A methionine projects from a loop of the target, a DUF5348 domain-containing protein from Oscillibacter, offering a flexible, oily side chain amid polar neighbours. The binder was an antibody Fv, with each chain numbered sequentially. All structures and binding outcomes here were predicted by computer, and none was measured in a laboratory.

Target sequence: MREGILIPDMQSGRADIHFSSDDCYGGLHCGTTMDIWLNEQWVPTRIEMDSRGWFLVGVQIETLWGQRVRIRW

Starting antibody: VH: EVQLVESGGGLVQPGGSLRLSCAASGFTKGIYYLHWVRQAPGKGLEWVSAILTLISVTYYADSVKGRFTISRDNSKNTLYLQMNSLRAEDTAVYYCARFKFYLGLFGFGEDVWGQGTLVTVSS VL: DIQMTQSPSSLSASVGDRVTITCQASQDIDNRLNWYQQKPGKAPKLLIYDASTRSTGVPSRFSGSGSGTDFTFTISSLQPEDIATYYCQQSKNRKLTFGQGTKVEIK

Co-folded model of the target and the binder:
Amino acid sequence: MREGILIPDMQSGRADIHFSSDDCYGGLHCGTTMDIWLNEQWVPTRIEMDSRGWFLVGVQIETLWGQRVRIRW
Amino acid sequence: EVQLVESGGGLVQPGGSLRLSCAASGFTKGIYYLHWVRQAPGKGLEWVSAILTLISVTYYADSVKGRFTISRDNSKNTLYLQMNSLRAEDTAVYYCARFKFYLGLFGFGEDVWGQGTLVTVSS
Amino acid sequence: DIQMTQSPSSLSASVGDRVTITCQASQDIDNRLNWYQQKPGKAPKLLIYDASTRSTGVPSRFSGSGSGTDFTFTISSLQPEDIATYYCQQSKNRKLTFGQGTKVEIK
């Protein structure tokens, strides 16, 4: 599991994960599973896209971007 | 109307420091990338650095990494480039830019460049 | 880092000629390749994005093609106002890189 933060890729319209200044996941696809850090614990989730944009399934958050996540990579 | 205006260029000695500013106007509040691109006199374009607004995720070209720092003051809508340990090869016109980007499913934010500000590193 | 090799470095052609510029990436960048036009003393202007899509207001004589590592930019009928330097730029990752440029002149 590798930790990072969720960022938009404005040039492709995809979501991505920033690991460090020189490294990222490389563009997320719908159905990609990950954990989000919420309330001092890792919560399993999945990223999807609909007409409102990208979202995490079953998670109540005000904004997707900047959230701490971890993913099998 | 979206505008970018650079300032702070000038003459500086090798090893010196300079801070460039880029004033942004007409931008809607949101998350997008802002960039610095430079061009040495008579030479090609070289990307320098980028920042993702609001989250402050940053990226640097290898040629400036460790010497330059990109930052943004969200309250002033101003992008900065702090340049330290300047070298003669840093002499260039410096542009700030917001490159074309997707607006959700249906639109694009347009490609916008400033006019540039000249930095000369010379003894 | 992704290096962009642009060819030729300069060219001279007559009005009405077909002009072709190529750009090669050091690794696969899908279609994430843009073309810019720069006239002396001016900021660059985006002409083509995502390898082949013309930006708003760009004349149809400008076109782009390619994917992967090999990309081509074409001016189908060179006009006097097309005198400029042209750059390719990869946007596959967030550490962008430009080709070294191609200066186009009228002979």

At the start, the target's Met10 lay against heavy-chain Tyr33 and Phe101. Heavy-chain Leu52 covered the target's Ile7 and Pro8, and heavy-chain Tyr59 hydrogen-bonded to its His18. Light-chain Arg94 formed salt bridges with the target's Asp9 and Asp16, while heavy-chain Lys65 and light-chain Lys95 paired with its Asp22.

## Mutant 1: heavy-chain 100

With arginine in place of heavy-chain Lys100, in CDR-H3, the modelled interface improved. Lysine had grazed the target's Gln11. Arginine kept the positive charge and brushed Met10 too, while heavy-chain Tyr102 lost contact with Gln11. Such faint contacts do not explain the gain, but the mutation was carried forward.

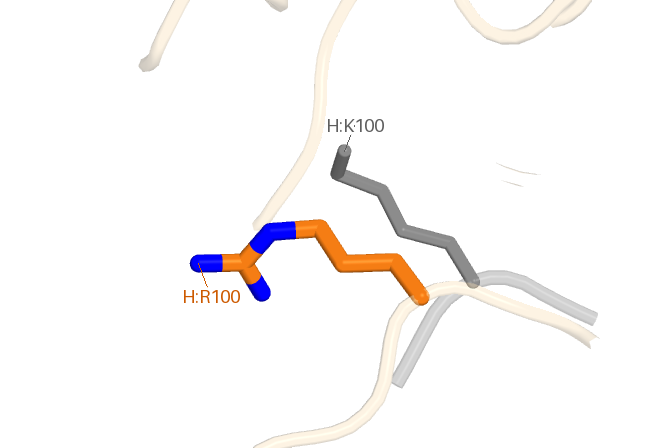
Arginine (orange) in place of heavy-chain Lys100 (gray), with no target residue (blue in the close-ups) near enough to be drawn. Throughout, dashed lines are the polar contacts of just the one model drawn; the description keeps to bonds found in a majority of the models.

## Mutant 2: heavy-chain 104, light-chain 32

Serine in place of heavy-chain Gly104 and histidine in place of light-chain Arg32 made binding far less likely, by the model. The antibody could no longer be placed reliably. Gly104 had skimmed the target's Gly13, Met49, Gly53 and Trp54, and Arg32 had rested on Ser12. Losing glycine's backbone freedom or arginine's reach and charge may have been responsible. Both mutations were dropped.

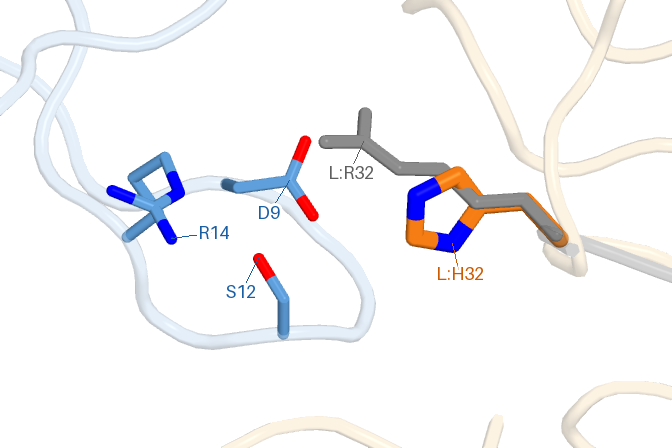
Histidine in place of light-chain Arg32, with the target's Asp9, Ser12 and Arg14.

## Mutant 3: heavy-chain 103, light-chain 94

Given isoleucine in place of heavy-chain Leu103 and serine in place of light-chain Arg94, the modelled interface deteriorated. Isoleucine kept leucine's contacts with the target's Pro8 and Trp65 and added Gly13. Arg94, which by then lay against the target's Cys24, gave way to a serine touching Met10 and Gln11. The antibody shifted, and heavy-chain Ile55 left the target's Trp65 and Gly66, perhaps outweighing the new contacts. Neither mutation was kept.

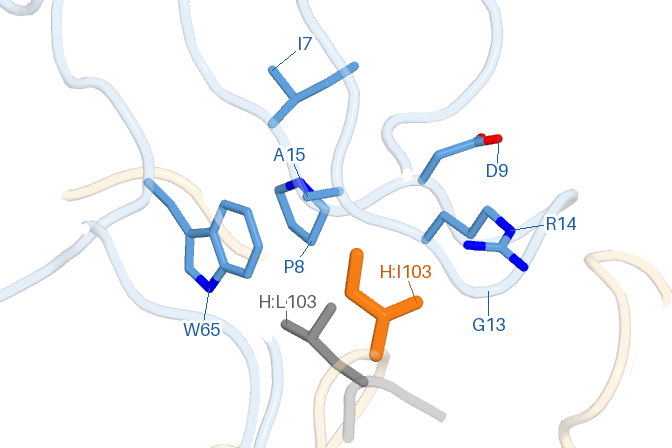
Isoleucine in place of heavy-chain Leu103, near the target's Pro8, Gly13 and Trp65.

## Mutant 4: heavy-chain 59, light-chain 94

This mutant had asparagine in place of heavy-chain Tyr59 and lysine in place of light-chain Arg94, and it was much less likely to bind, by the model. No trustworthy arrangement emerged. Tyr59 had touched the target's Met10 and hydrogen-bonded to His18, a span probably beyond asparagine. Lysine preserved the charge beside the target's Cys24 but lacked arginine's flat, hydrogen-bonding tip. Either could have mattered, and both were discarded.

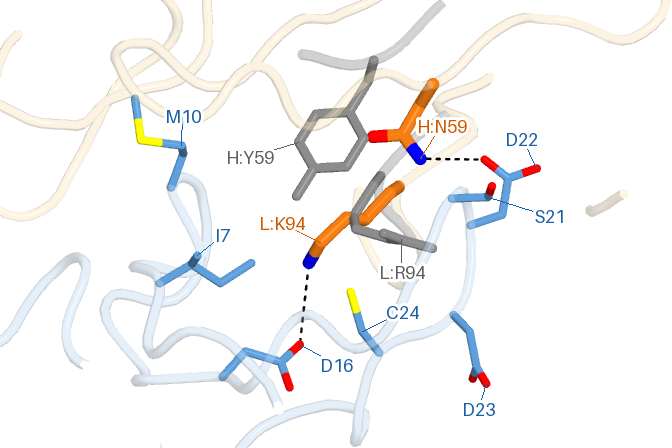
Lysine in place of light-chain Arg94 and asparagine in place of heavy-chain Tyr59, near the target's Met10, Asp22 and Cys24.

## Mutant 5: heavy-chain 31 and 33

When CDR-H1 received asparagine in place of heavy-chain Ile31 and tryptophan in place of heavy-chain Tyr33, the modelled interface improved. Ile31 had leaned on the target's Pro8 and Trp65, whereas asparagine only grazed Trp65. Tryptophan retained tyrosine's hydrogen bond to the Pro8 backbone and its Met10 contact, and lay against Ile7 rather than Pro8. Heavy-chain Ala50 also reached Met10, and Phe99 reached Gln11, although heavy-chain Asp62 came close to the like-charged Asp22.

A broader ring that still donates a hydrogen bond plausibly suits this oily patch, but the mutations were not tested separately. Together they entered the best design so far.

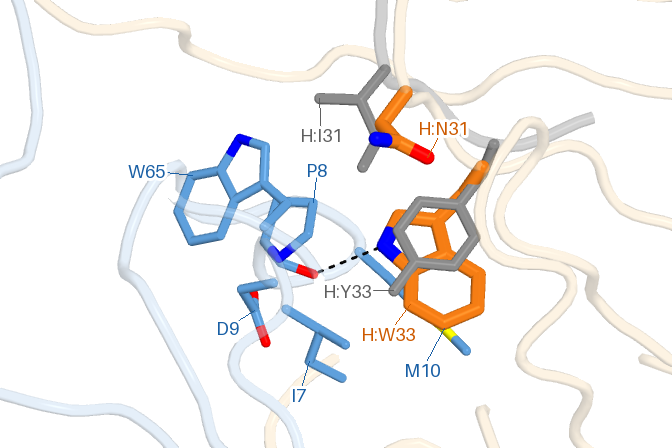
Tryptophan in place of heavy-chain Tyr33 and asparagine in place of heavy-chain Ile31, with the target's Ile7, Pro8, Met10 and Trp65.

## Mutant 6: heavy-chain 57 and 102

Phenylalanine in place of heavy-chain Val57, with lysine in place of heavy-chain Tyr102, left the antibody less likely to bind, by the model. Phenylalanine added the target's Ile5 and Ile7 to valine's His18 contact, and lysine added Met49 to tyrosine's Gly13 contact. However, light-chain Tyr36 lost its hydrogen bond to the target's Gln11, and heavy-chain Tyr59 left Ser21. Those losses, or a charge beside oily Met49, may have outweighed the extra contact. The pair was dropped.

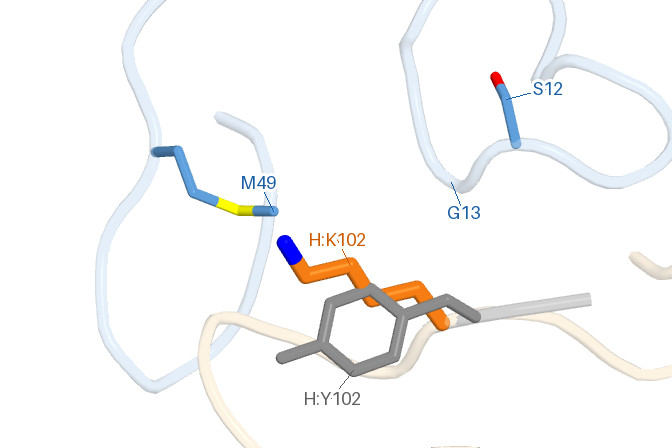
Lysine in place of heavy-chain Tyr102, with the target's Ser12, Gly13 and Met49.

## Mutant 7: heavy-chain 99, light-chain 94

The modelled interface deteriorated sharply with serine in place of heavy-chain Phe99 and glutamate in place of light-chain Arg94. No dependable complex was predicted. Phe99 had covered the target's Gln11, and Arg94 had lain along Met10 and Cys24. Serine removed a ring, while glutamate put negative charge near several target aspartates, inviting repulsion. Neither was kept.

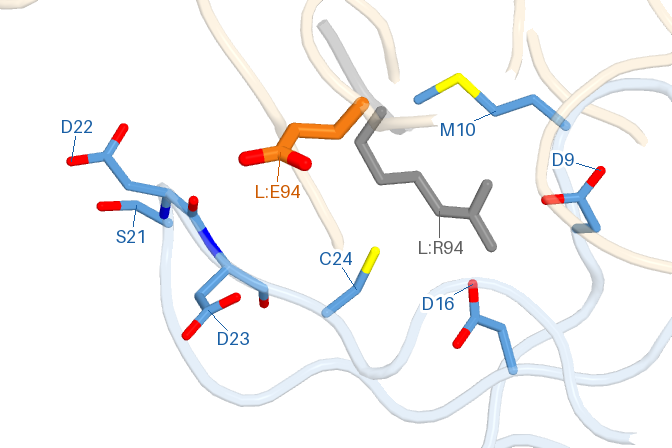
Glutamate in place of light-chain Arg94, overlaid on the earlier pose near the target's Asp9, Asp16, Asp22 and Asp23.

## Mutant 8: heavy-chain 33 and 102

Leucine in place of heavy-chain Trp33 and threonine in place of heavy-chain Tyr102 made this mutant far less likely to bind, by the model. Its position on the target became uncertain. Leucine's side chain cannot supply tryptophan's hydrogen bond to the target's Pro8 backbone and offers less surface for Ile7 and Met10. Threonine removed the ring beside Gly13. The blame could not be divided, and both aromatics stayed.

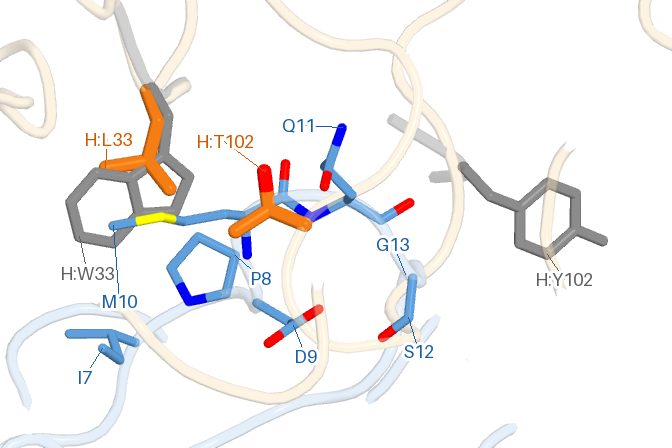
Leucine in place of heavy-chain Trp33 and threonine in place of heavy-chain Tyr102, overlaid on the earlier pose near the target's Ile7, Pro8, Met10 and Gly13.

## Mutant 9: heavy-chain 58

Histidine in place of heavy-chain Thr58, in CDR-H2, left the modelled interface essentially unchanged. A glancing contact with the target's Ser21 became one with His18, suggesting a peripheral position. Heavy-chain Asp62 moved away from the target's Asp22 without evident benefit. Threonine stayed.

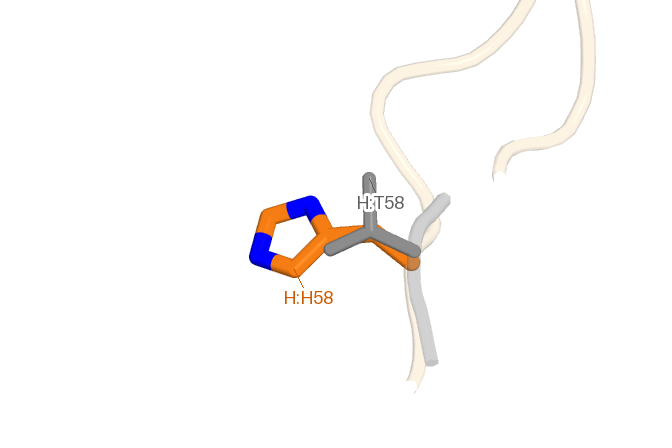
Histidine in place of heavy-chain Thr58, with no target residue close enough to be drawn.

## Mutant 10: heavy-chain 58 and 101

With isoleucine in place of heavy-chain Thr58 and alanine in place of heavy-chain Phe101, the antibody was more likely to bind, by the model. Isoleucine made no consistent target contact, and alanine only brushed the target's Met10 and Gln11, as phenylalanine had in the best design so far. Some contacts even disappeared, including light-chain Asn34's hydrogen bond to Gln11. The contacts leave the gain unexplained, though removing a little-used ring may have helped CDR-H3 settle. Both mutations were carried forward.

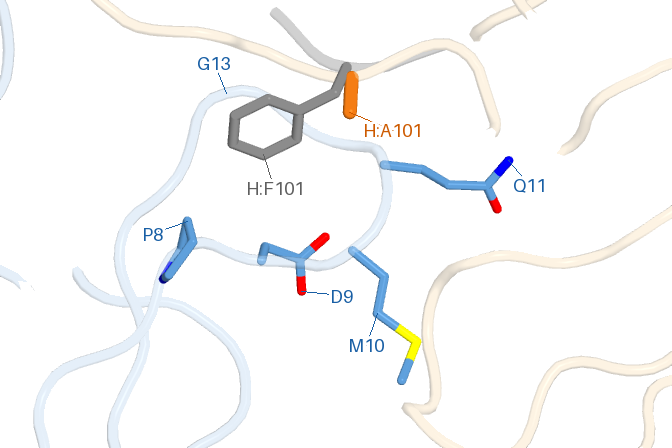
Alanine in place of heavy-chain Phe101, near the target's Met10 and Gln11.

## Mutant 11: light-chain 91 and 94

In CDR-L3, glycine in place of light-chain Ser91 and serine in place of light-chain Arg94 left predicted binding about the same. Glycine loosened the contact with the target's Gln11. Arg94 had touched the target's Met10, Asp22 and Cys24 and hydrogen-bonded to the Asp22 backbone, while serine kept only Cys24. The contacts do not reveal why these losses were tolerated. The pair was not adopted.

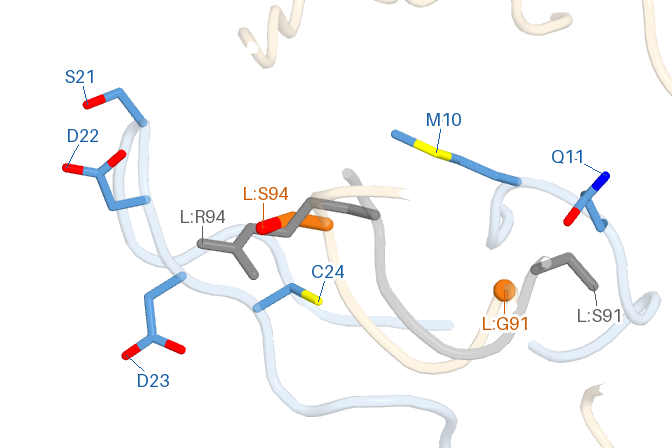
Serine in place of light-chain Arg94 and glycine in place of light-chain Ser91, near the target's Met10, Gln11, Asp22 and Cys24.

## Mutant 12: light-chain 94

With serine in place of light-chain Arg94 alone, the modelled interface deteriorated severely. No convincing placement was found. Losing arginine's reach from the target's Met10 to Asp22 is a plausible cause, yet the same serine was tolerated alongside light-chain Gly91. Glycine's flexibility may have compensated, or the prediction may be fragile here. Arginine stayed.

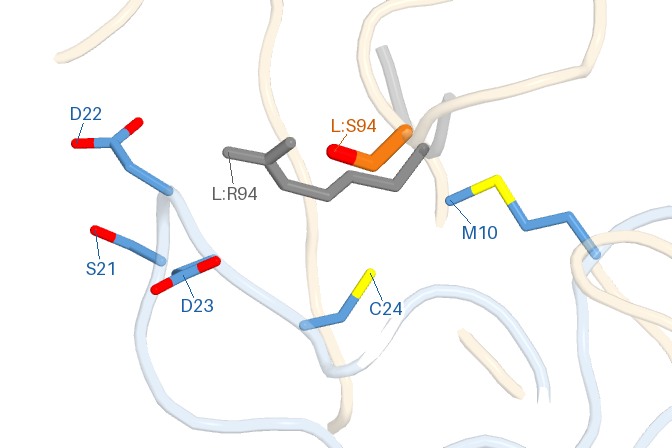
Serine in place of light-chain Arg94, overlaid on the earlier pose near the target's Met10, Asp22 and Cys24.

## Mutant 13: heavy-chain 105

Proline in place of heavy-chain Leu105 made binding neither more nor less likely, by the model. Both side chains rested against the target's Arg52, suggesting that this contact did not depend on leucine's shape. Heavy-chain Ala50 regained contact with the target's Met10, while light-chain Lys95 lost its salt bridge to Asp22. Leucine was retained.

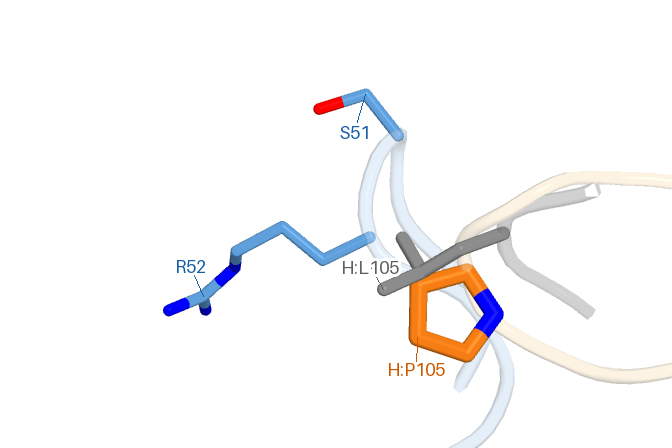
Proline in place of heavy-chain Leu105, with the target's Ser51 and Arg52.

## Mutant 14: heavy-chain 102, light-chain 91

Combining proline in place of heavy-chain Tyr102 with glycine in place of light-chain Ser91 made the modelled interface deteriorate greatly. Tyrosine had spanned the target's Gly13, Met49 and Trp54. Proline instead met Trp54 and Trp65, with a backbone hydrogen bond to the latter, and glycine only grazed Gln11. The antibody shifted, pulling heavy-chain Trp33 off the target's Ile7 and heavy-chain Asn31 and Ile55 off Trp65. Proline's rigid backbone may have redirected CDR-H3, though its effect was not isolated. Both mutations were rejected.

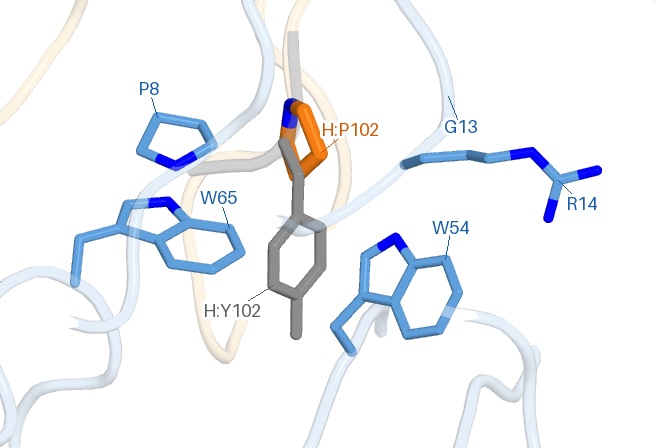
Proline in place of heavy-chain Tyr102, with the old binder overlaid on the new pose near the target's Gly13, Trp54 and Trp65.

## Mutant 15: heavy-chain 59 and 105

The modelled interface held about level with arginine in place of heavy-chain Tyr59 and phenylalanine in place of heavy-chain Leu105. Arginine preserved the hydrogen bond to the target's His18 but gave up tyrosine's snug fit against Met10, His18 and Ser21. Phenylalanine only skimmed Arg52. Heavy-chain Trp33 left the target's Ile7, and heavy-chain Asp62 withdrew from Asp22. Keeping the His18 bond may have been enough. Neither mutation was adopted.

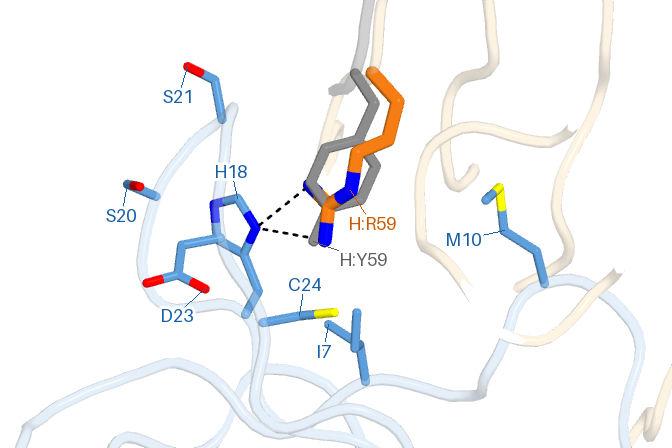
Arginine in place of heavy-chain Tyr59, near the target's Met10, His18 and Ser21.

## What the predictions favor

The best design overall was mutant 10, carrying heavy-chain Asn31, Trp33, Ile58, Arg100 and Ala101. It was far more likely to bind than the starting antibody, by the model, although confidence in its interface was only moderate.

Final antibody: VH: EVQLVESGGGLVQPGGSLRLSCAASGFTKGNYWLHWVRQAPGKGLEWVSAILTLISVIYYADSVKGRFTISRDNSKNTLYLQMNSLRAEDTAVYYCARFRAYLGLFGFGEDVWGQGTLVTVSS VL: DIQMTQSPSSLSASVGDRVTITCQASQDIDNRLNWYQQKPGKAPKLLIYDASTRSTGVPSRFSGSGSGTDFTFTISSLQPEDIATYYCQQSKNRKLTFGQGTKVEIK

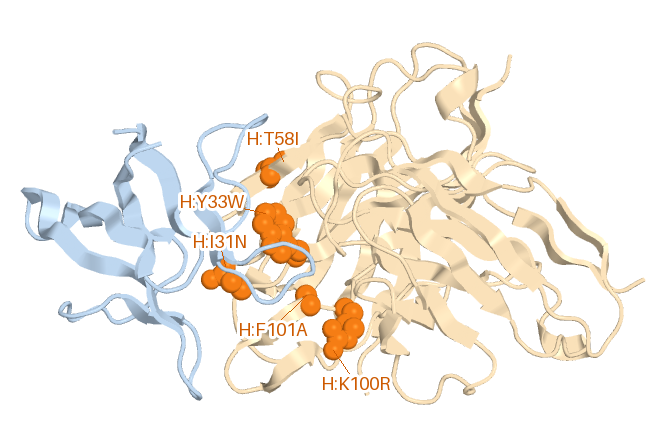
The final complex, with the target in pale blue, the binder in pale orange and side chains that differ from the start as orange spheres.

The predictions favor surrounding the target's Met10 and covering Ile7 and Pro8 with aromatic and oily side chains. Heavy-chain position 33 suits a large ring that can hydrogen-bond to the Pro8 backbone, and position 59 a long side chain that can bond to His18. The target's Gln11 suits polar partners, here light-chain Tyr36 and Gln89, alongside the ring of heavy-chain Phe99. Around the target's aspartates, the predictions favor positive residues: heavy-chain Lys65 and light-chain Arg32, Lys95 and especially Arg94, whose replacement was tolerated only alongside light-chain Gly91.

Heavy-chain position 102 appears to prefer tyrosine, against the target's Gly13, Met49 and Trp54, although every replacement came with another mutation. Heavy-chain positions 58 and 105 look permissive, and 101 needs no ring. With the same caution about paired mutations, the predictions argue against shrinking the aromatics at heavy-chain 33, 59, 99 and 102, placing negative charge at light-chain 94, or gaining new contacts at the cost of those around Ile7, Gln11 and Trp65.